The target is an acyl carrier protein from flowering plants (Mesangiospermae).

Target sequence: MSSTFASSPLPMTLQCTSSMRNKSTTLYLHNNLSAKAQPETLEVVQEIIAKQLSLEQSAVIPQTKFSDLGADSLDTVEIMMALEEKFGVSIGEGGAEGISTVQDAADLIEKVKASSAS

Starting nanobody, numbered sequentially along the chain: QVQLVETGGGLVQAGGSLRLSCAASGNTSSIEVMGWFRQAPGKQRELVAAINRDGRTRYADSVKGRFTISRDNTKGSVYLQMNSLKPEDTAVYYCAAFIFTEDNILKAYWGRGTQVTVSS

Here is the predicted structure of the unmutated complex.
């Protein structure tokens, strides 16, 4: 993003050092759109879910809830473990973040990877 | 909202038995799935056994017939009876609780883990 640079990840009160164009500070602090999953991550997540549920990958639509794909409570836990294994992440302790849809899972994985990679 | 405390780990000879206990506190009435997971050094955390509110269970293939999960819904406790232990079972064992919200959002809570070491 050529117009939205993050230099030395300073907080919202960055004053005299805004030498590059920076109007995306709000996006960093809301931790929402900047953590959206990359297409590659979403594709891998879809593949894993399809494999775990014995579905075709084309049936695993990003906005679909796991329950709508036929996953019961134990299936959903197993999917979570498969994603953690594939991406080498630990999905949120304390339940602050959760997953409901395929897209949510991909977004959370990207968010966790960004937080731990820093 | 949920806190989990594991007990019962330790050192045991191959072929021996251990019983792990996990006590949940906090908002335990909304817990749908409880389970045991393990992580050996240099490996990813894997599911060992899980049990839902209705008493349905899942086991890893490597522990079927040797481990038994049970749950006391009134106490918010889950147990893992481990028999015929093998050195390959050596790991840190974590208790976990899973809650599904009204929007079907899965939230996971983890204990601190208890060490199980099986000597040959």
């Amino acid at each position: 993003m050529s117009s939205t640079f993050a230099s030395s990840p300073l907080p919202m009160t960055l004053q005299c050092t805004s030498s590059m164009r920076n109007k995306s500070t709000t996006l960093y602090l809301h931790n929402n759109l900047s953590a959206k999953a990359q297409p590659e991550t979403l594709e891998v997540v879809q593949e894993i879910i399809a494999k775990q549920l014995s579905l075709e990958q084309s049936a695993v639509i990003p906005q679909t809830k796991f329950s709508d794909l036929g996953a019961d409570s134990l299936d959903t836990v197993e999917i979570m473990m498969a994603l953690e294994e594939k991406f080498g992440v630990s999905i949120g302790e304390g339940g602050a973040e959760g997953i409901s849809t395929v897209q949510d899972a991909a977004d959370l994985i990207e968010k966790v990877k960004a937080s731990s990679a820093s | 909202q949920v806190q989990l405390v594991e007990t019962g780990g330790g050192l045991v000879q191959a072929g021996g038995s251990l019983r792990l206990s996990c006590a949940a506190s906090g908002n335990t009435s909304s817990i749908e799935v409880m389970g045991w997971f393990r992580q050996a050094p240099g490996k990813q955390r894997e599911l060992v056994a899980a049990i839902n509110r209705d008493g349905r269970t899942r086991y890893a293939d490597s522990v079927k017939g040797r481990f038994t999960i049970s749950r006391d819904n009134t106490k918010g406790s889950v147990y893992l009876q481990m028999n015929s232990l093998k050195p390959e079972d050596t790991a840190v064992y974590y208790c976990a609780a899973f809650i599904f919200t009204e929007d079907n959002i899965l939230k996971a809570y983890w204990g601190r883990g208890t060490q199980v070491t099986v000597s040959s």

All structures and binding effects described here are computed estimates that only experiments could confirm.

## Trial 1: positions 98 and 104

After p.Phe98Ser/p.Asn104Ser, the predicted affinity for the target is lower. In the binder's CDR3, Phe98 originally rests against the target's helical Val77 and Met80, while Asn104 only grazes the target's Ser67, Ile99 and Ser100. The variant cannot be placed reliably on the target. Removing a ring from a hydrophobic surface is a plausible cause, though the two substitutions are not tested separately.

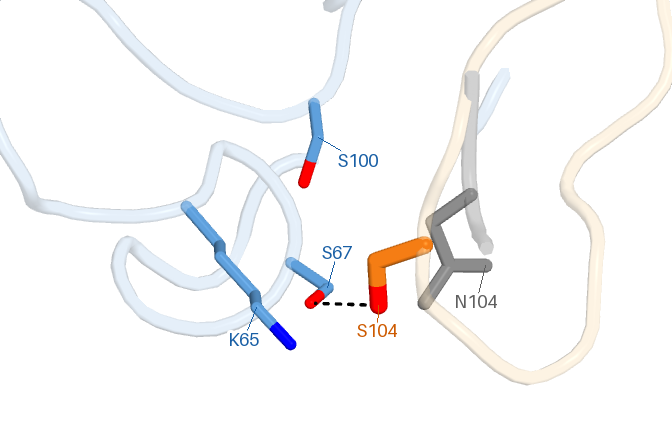
Close-up of p.Asn104Ser, with the old side chain in gray, the new one in orange and target Lys65, Ser67 and Ser100 in blue. Each close-up shows one of several predicted models, with close polar atoms joined by dashes; only those that persist from model to model count as bonds in the text.

## Trial 2: positions 52 and 58

With p.Asn52Ile/p.Arg58Ser, predicted binding goes down. Both positions lie in CDR2. Binder Asn52 has little contact with target Ser73 and Leu74, but binder Arg58 forms salt bridges with the target's Asp72, Asp75 and Glu78 and leans on its Leu74. Serine has neither the charge nor the reach to serve this acidic cluster, which may be why no dependable binding geometry emerges.

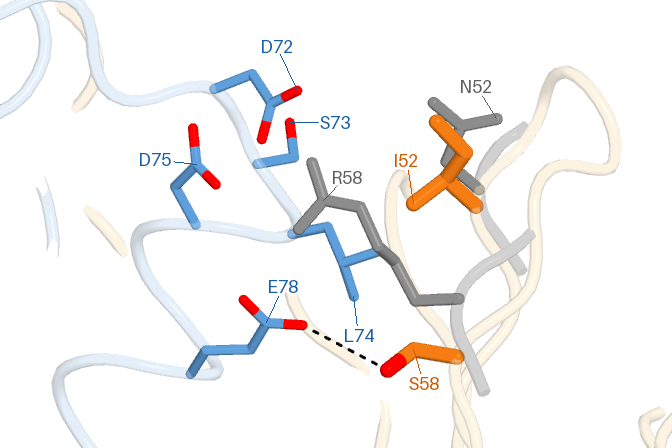
The p.Asn52Ile/p.Arg58Ser substitutions, with target Asp72, Ser73, Leu74, Asp75 and Glu78.

## Trial 3: positions 33 and 100

Modeling suggests that, upon p.Val33Ile/p.Phe100Trp, the binder loses affinity. Its Val33, in CDR1, fits against target Ser73, Leu74 and Val77, and its Phe100, in CDR3, covers target Ser73 and Thr76. Both replacements keep the hydrophobic character but add bulk over the same helix. Crowding is possible, although the variant's placement is too uncertain to show it.

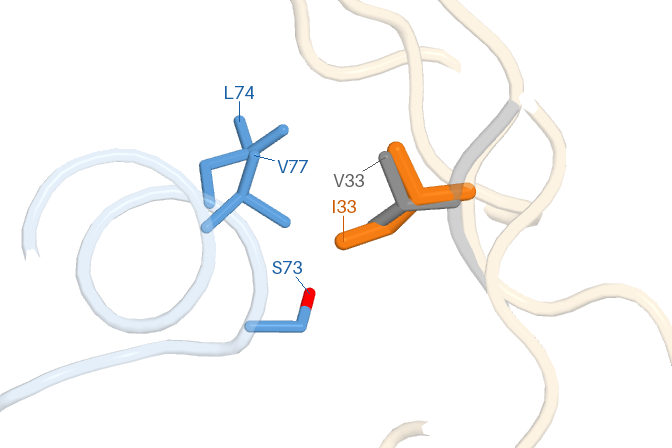
The p.Val33Ile substitution beside target Ser73, Leu74 and Val77.

## Trial 4: positions 32 and 98

In terms of predicted binding, p.Glu32Asp/p.Phe98Asp is a large step backward from the parent sequence. The binder's CDR1 residue Glu32, which only brushes target Ser73, becomes shorter, and the ring lying against target Val77 and Met80 becomes a carboxylate. No reliable complex results. Burying a charge on that hydrophobic patch would be costly, particularly with acidic target residues nearby.

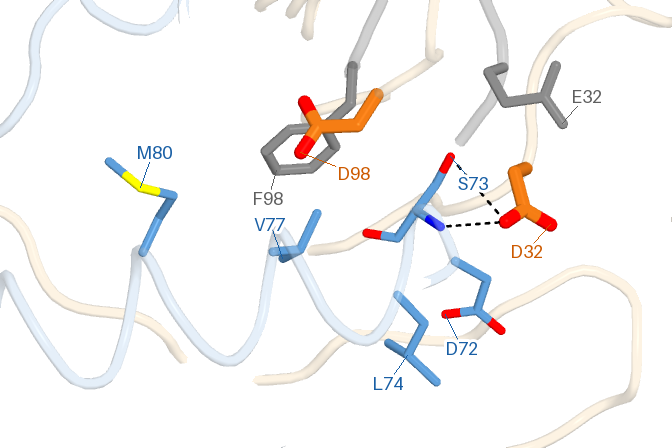
The p.Glu32Asp/p.Phe98Asp substitutions, with target Asp72, Ser73, Leu74, Val77 and Met80.

## Trial 5: positions 104 and 105

The p.Asn104Asp/p.Ile105Arg variant is predicted to bind more strongly. Binder Asp104 forms a hydrogen bond to target Ser67, which the asparagine hardly reaches. Next to it in CDR3, Ile105 offers only nonpolar contact with the target's loop residues Gly98 and Ile99. Arginine still lies against Gly98, but also hydrogen-bonds to the backbone of target Glu97 and Gly98 and forms a salt bridge with the target's own Asp104. Either substitution could supply the gain, and both enter the parent sequence.

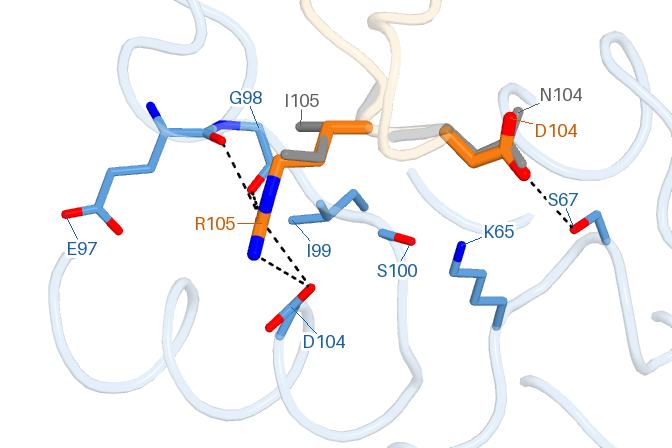
The p.Asn104Asp/p.Ile105Arg substitutions, with target Ser67, Glu97, Gly98, Ile99 and Asp104.

## Trial 6: positions 32 and 103

After p.Glu32Lys/p.Asp103Tyr, the computed affinity is lower. Binder Glu32 rests against target Ser73 in the parent sequence, whereas lysine finds no stable partner. In CDR3, Asp103 skims target Lys65 and Ser100, and tyrosine keeps only faint contact with Ser100. Binder Leu106 picks up contact with target Met80, evidently too little to compensate. Added positive charge does not automatically suit this acidic surface.

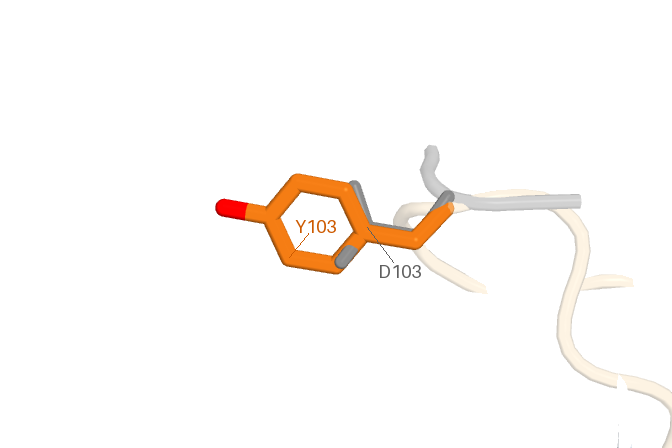
The p.Asp103Tyr substitution, with no target residue close enough to be drawn.

## Trial 7: positions 33 and 106

With p.Val33Ser/p.Leu106Met, modeled binding goes down. Binder Ser33 hydrogen-bonds to target Ser73 but gives up valine's packing against Ser73, Leu74 and Val77. In CDR3, Met106 keeps leucine's backbone hydrogen bond with target Ile99 and extends its contact from target Thr76 to Ser73 and Val77.

Elsewhere, binder Phe37 reaches target Val77 and binder Lys107 bonds to the backbone of target Ala96. However, the binder's Phe98 and Phe100 lose target Met80 and Thr76, respectively. The new polar contacts seem a poor trade for the lost packing.

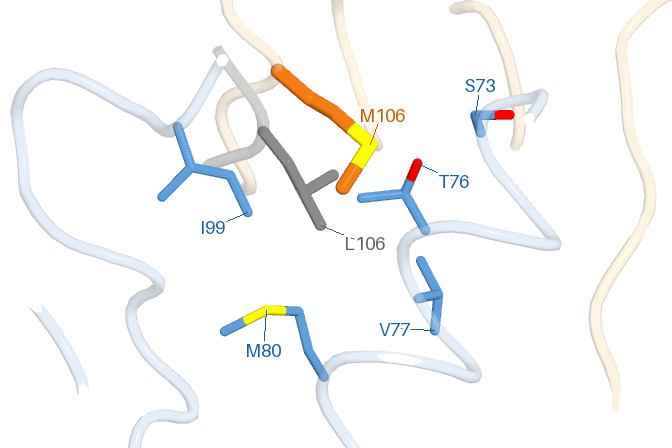
The p.Leu106Met substitution among target Ser73, Thr76, Val77, Met80 and Ile99.

## Trial 8: positions 32 and 98

Modeling suggests that, upon p.Glu32Thr/p.Phe98Met, the binder loses a great deal of affinity. The original residues contact target Ser73 and the target's Val77 and Met80, respectively, while the variant has no trustworthy placement. Methionine is hydrophobic but lacks a flat, rigid ring, so shape may matter at binder position 98. The threonine could also be responsible.

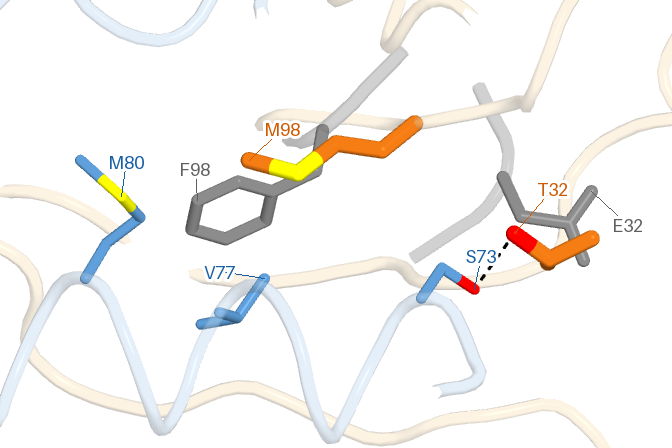
The p.Glu32Thr/p.Phe98Met substitutions, with target Ser73, Val77 and Met80.

## Trial 9: positions 57 and 105

In terms of predicted binding, p.Thr57Leu/p.Arg105Lys is roughly level with the parent sequence. Either residue at CDR2 position 57 only brushes target Leu74. Binder Lys105 lies against target Gly98 and Ser100 without arginine's hydrogen bonds or salt bridge, while binder Asn52 gains a hydrogen bond to target Ser73. The arginine's polar contacts therefore appear dispensable, or their loss is offset. Neither substitution is kept.

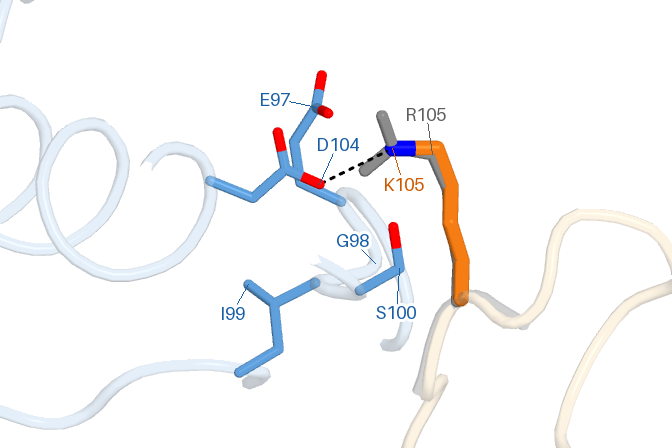
The p.Arg105Lys substitution near target Glu97, Gly98, Ser100 and Asp104.

## Trial 10: positions 106 and 107

The p.Leu106Met/p.Lys107Tyr variant is expected to bind more strongly. Binder Met106 retains the contact with target Thr76 and the backbone bond to target Ile99, and adds packing against the target's Met80 and Ile99. In place of a lysine that hardly engages the target's Gly95, Ala96 and Gly98, Tyr107 settles against target Glu97 and Gly98, where glycine leaves the backbone accessible to a ring. Binder Asp104 also sits more snugly against target Ser67.

Both substitutions are carried forward. The same methionine accompanies a predicted loss in trial 7, so its partner substitution apparently matters.

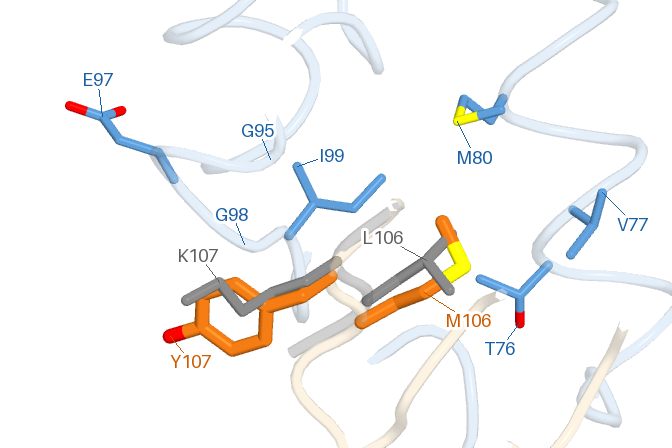
The p.Leu106Met/p.Lys107Tyr substitutions, with target Thr76, Met80, Glu97, Gly98 and Ile99.

## Trial 11: positions 58 and 103

After p.Arg58Tyr/p.Asp103Phe, the predicted affinity is much lower. Binder Tyr58 still touches target Glu78, but the salt bridges to the acidic cluster and the contact with target Leu74 disappear. The backbone hydrogen bond from binder position 103 shifts from target Lys65 to Ser100. Binder Arg45 also loses its salt bridge with target Glu93, amid a reshuffling of nonpolar contacts. As in trial 2, the missing charge at position 58 is the leading suspect.

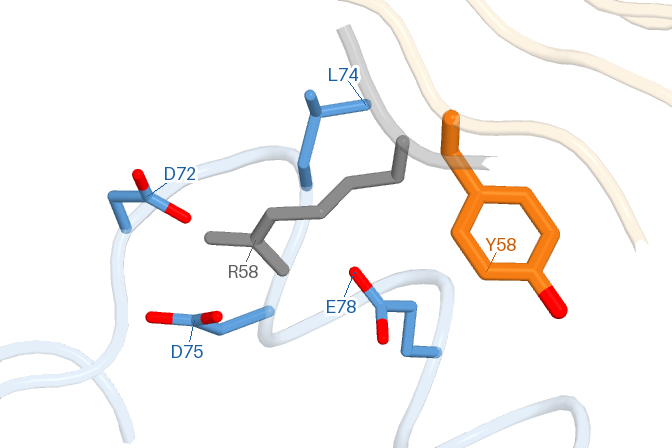
The p.Arg58Tyr substitution facing target Asp72, Leu74, Asp75 and Glu78.

## Trial 12: positions 32 and 98

With p.Glu32Asp/p.Phe98Trp, computed binding goes down. Binder Asp32 turns a marginal contact with target Ser73 into a hydrogen bond, but Trp98 keeps only target Val77 and loses Met80. The binder's Asp104, Arg105 and Trp110 also shed interactions with target Ser67, Ile99 and Gly92, respectively. The larger ring may disturb how the whole CDR3 sits.

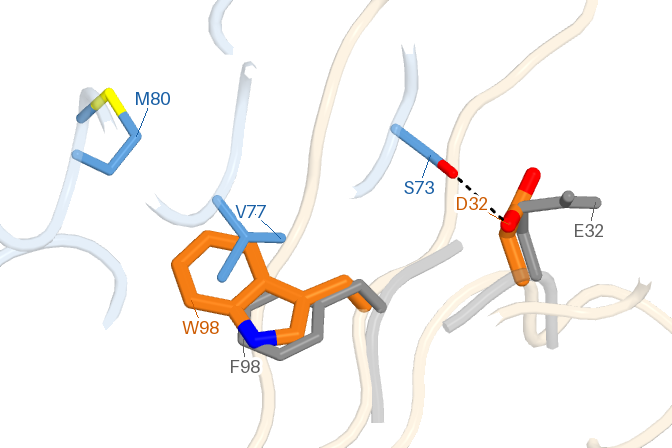
The p.Glu32Asp/p.Phe98Trp substitutions, with target Ser73, Val77 and Met80.

## Trial 13: positions 57 and 107

Modeling suggests that, upon p.Thr57Lys/p.Tyr107Phe, the binder keeps about the same affinity. Binder Lys57 remains as peripheral to target Leu74 as threonine, and Phe107 reproduces the tyrosine's contacts with target Glu97 and Gly98. The ring, rather than its hydroxyl, seems to be the useful part. The parent sequence stays unchanged.

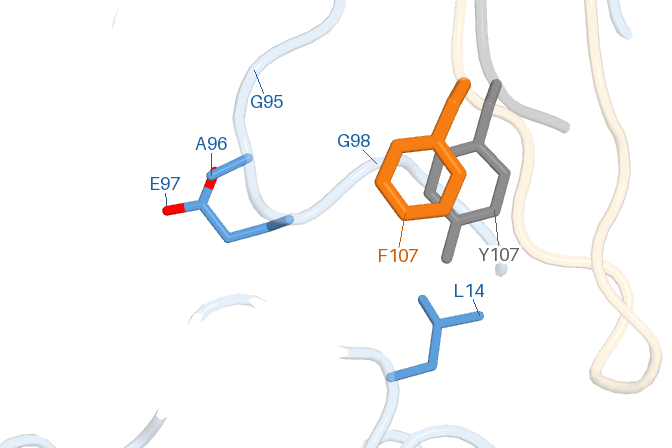
The p.Tyr107Phe substitution beside target Gly95, Ala96, Glu97 and Gly98.

## Trial 14: positions 98 and 104

In terms of predicted binding, p.Phe98Tyr/p.Asp104Tyr is a major setback. Like tryptophan, binder Tyr98 touches target Val77 but not Met80. Binder Tyr104 forfeits the aspartate's hydrogen bond and close fit to target Ser67. The binder's Arg105 and Met106 lose packing against target Ile99, and its Trp110 against target Gly92, although its Leu47 gains target Met81. Both tyrosines may be too bulky for their sites.

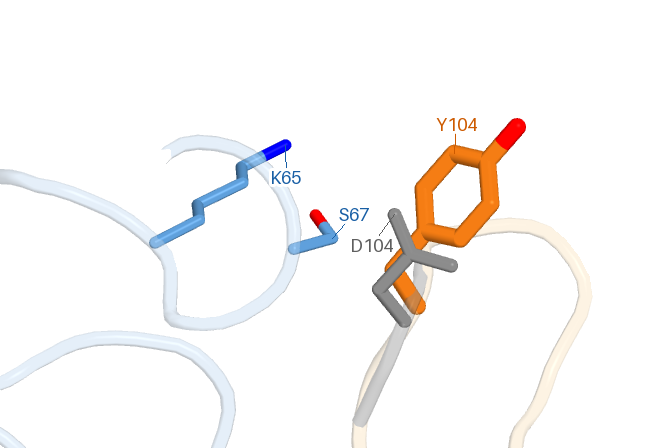
The p.Asp104Tyr substitution near target Lys65 and Ser67.

## Trial 15: positions 52 and 108

The p.Asn52His/p.Ala108Ser variant probably binds more strongly, according to the prediction. Binder His52 preserves the contact with target Leu74 and adds a hydrogen bond to target Ser73, a combination that suits a polar ring. In CDR3, Ser108 makes less contact with target Gly92 than alanine does. Binder Arg45 gains packing against target Met81, while binder Met106 loses its packing against target Ile99. The contacts point toward the histidine without isolating it, and both substitutions join the parent sequence.

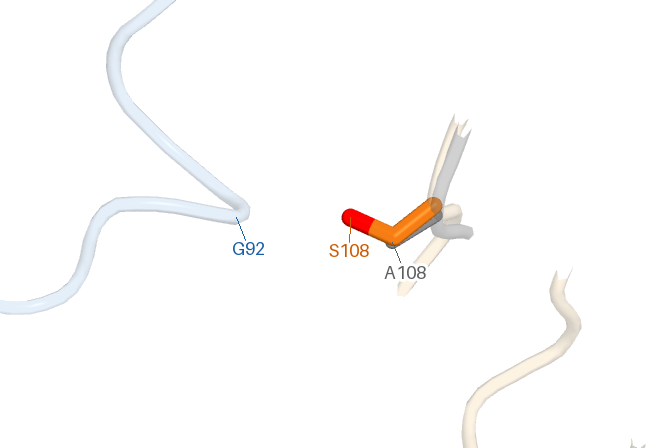
The p.Ala108Ser substitution next to target Gly92.

## Trial 16: positions 105 and 107

After p.Arg105His/p.Tyr107Leu, the modeled affinity is far lower. Binder His105 stays against target Gly98 and Ser100 but loses the hydrogen bond to Gly98 and the salt bridge with target Asp104. Binder Leu107 only skims the loop that tyrosine covers, and binder Asp104 loosens against target Ser67. Lysine drops similar polar contacts at little apparent cost in trial 9, so the explanation may be the missing ring at 107 or histidine's shorter, largely neutral side chain.

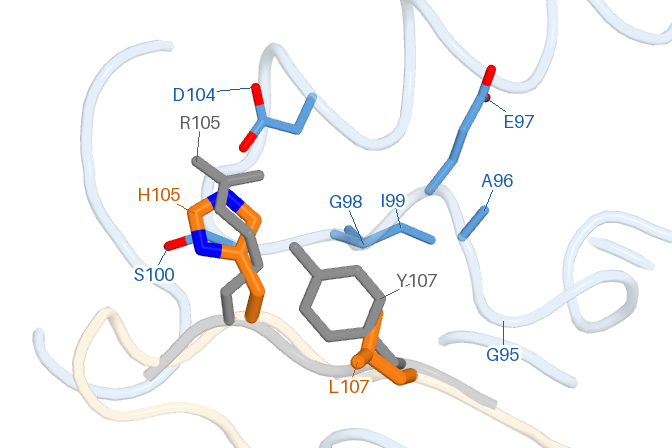
The p.Arg105His/p.Tyr107Leu substitutions, with target Glu97, Gly98, Ser100 and Asp104.

## Trial 17: positions 103 and 108

With p.Asp103Asn/p.Ser108Thr, predicted binding goes down. Binder Asn103 lacks the backbone hydrogen bond to target Lys65, and Thr108 swaps a faint contact with target Gly92 for equally faint ones with target Met80 and Gly95. Farther away, the binder's Phe37 and Arg45 lose packing against target Val77 and Met81, and its Arg58 loses the salt bridge with target Asp72. The local contacts do not explain these distant changes.

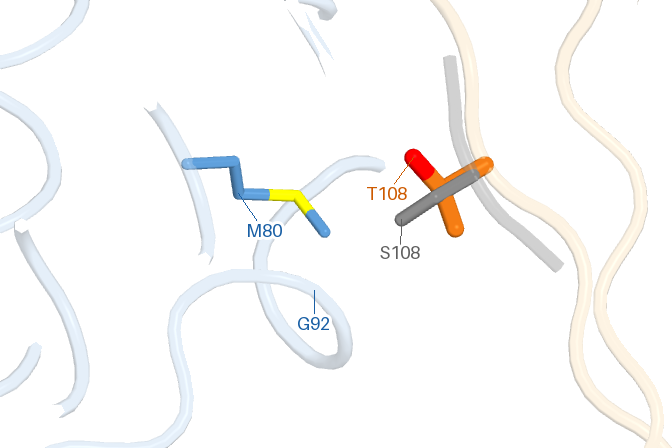
The p.Ser108Thr substitution near target Met80 and Gly92.

## What the target favors

The best design comes from trial 15 and carries p.Asn52His/p.Asn104Asp/p.Ile105Arg/p.Leu106Met/p.Lys107Tyr/p.Ala108Ser. It is predicted to bind far better than the starting nanobody, with a confidently modeled interface.

Final sequence: QVQLVETGGGLVQAGGSLRLSCAASGNTSSIEVMGWFRQAPGKQRELVAAIHRDGRTRYADSVKGRFTISRDNTKGSVYLQMNSLKPEDTAVYYCAAFIFTEDDRMYSYWGRGTQVTVSS

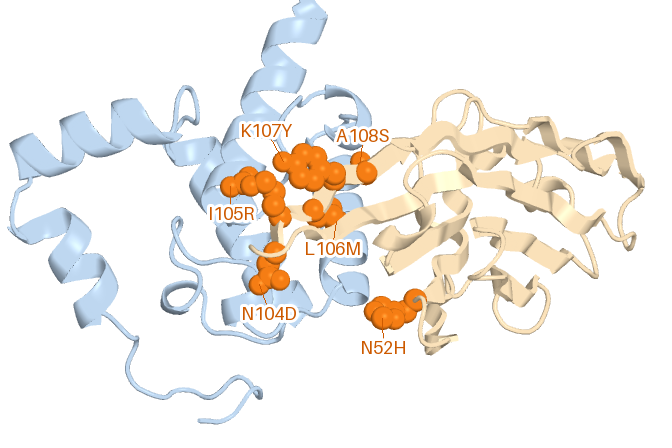
The whole final complex, with the target in pale blue, the binder in pale orange and side chains that differ from the start as orange spheres.

The predictions favor a close hydrophobic fit over the target's helical surface from Ser73 to Met81, supplied by binder Val33, Phe37, Phe98, Phe100 and Met106. They favor positive charge at its acidic edges: binder Arg56 and Arg58 at target Asp72, Arg58 also at target Asp75 and Glu78, and framework Arg45 at target Glu84 and Glu93. Binder positions 37, 45 and 56 are never varied, so their role rests on contacts alone.

Around this core, the favored binder residues are histidine at 52 for target Ser73 and Leu74, aspartate at 104 for target Ser67, and aspartate at 103 near target Lys65. The target's loop from Glu97 to Ser100 appears to suit a long basic residue at binder position 105, a backbone hydrogen bond from 106 and an aromatic ring at 107. Binder position 57 looks tolerant.

The predictions argue against removing the binder's charge at 58, resizing Val33, enlarging Phe100, or replacing Phe98, even with another aromatic residue. Every variant that replaces binder Glu32, Asp103 or Asp104 also fares worse. Because all substitutions come in pairs, each single-position preference remains an inference.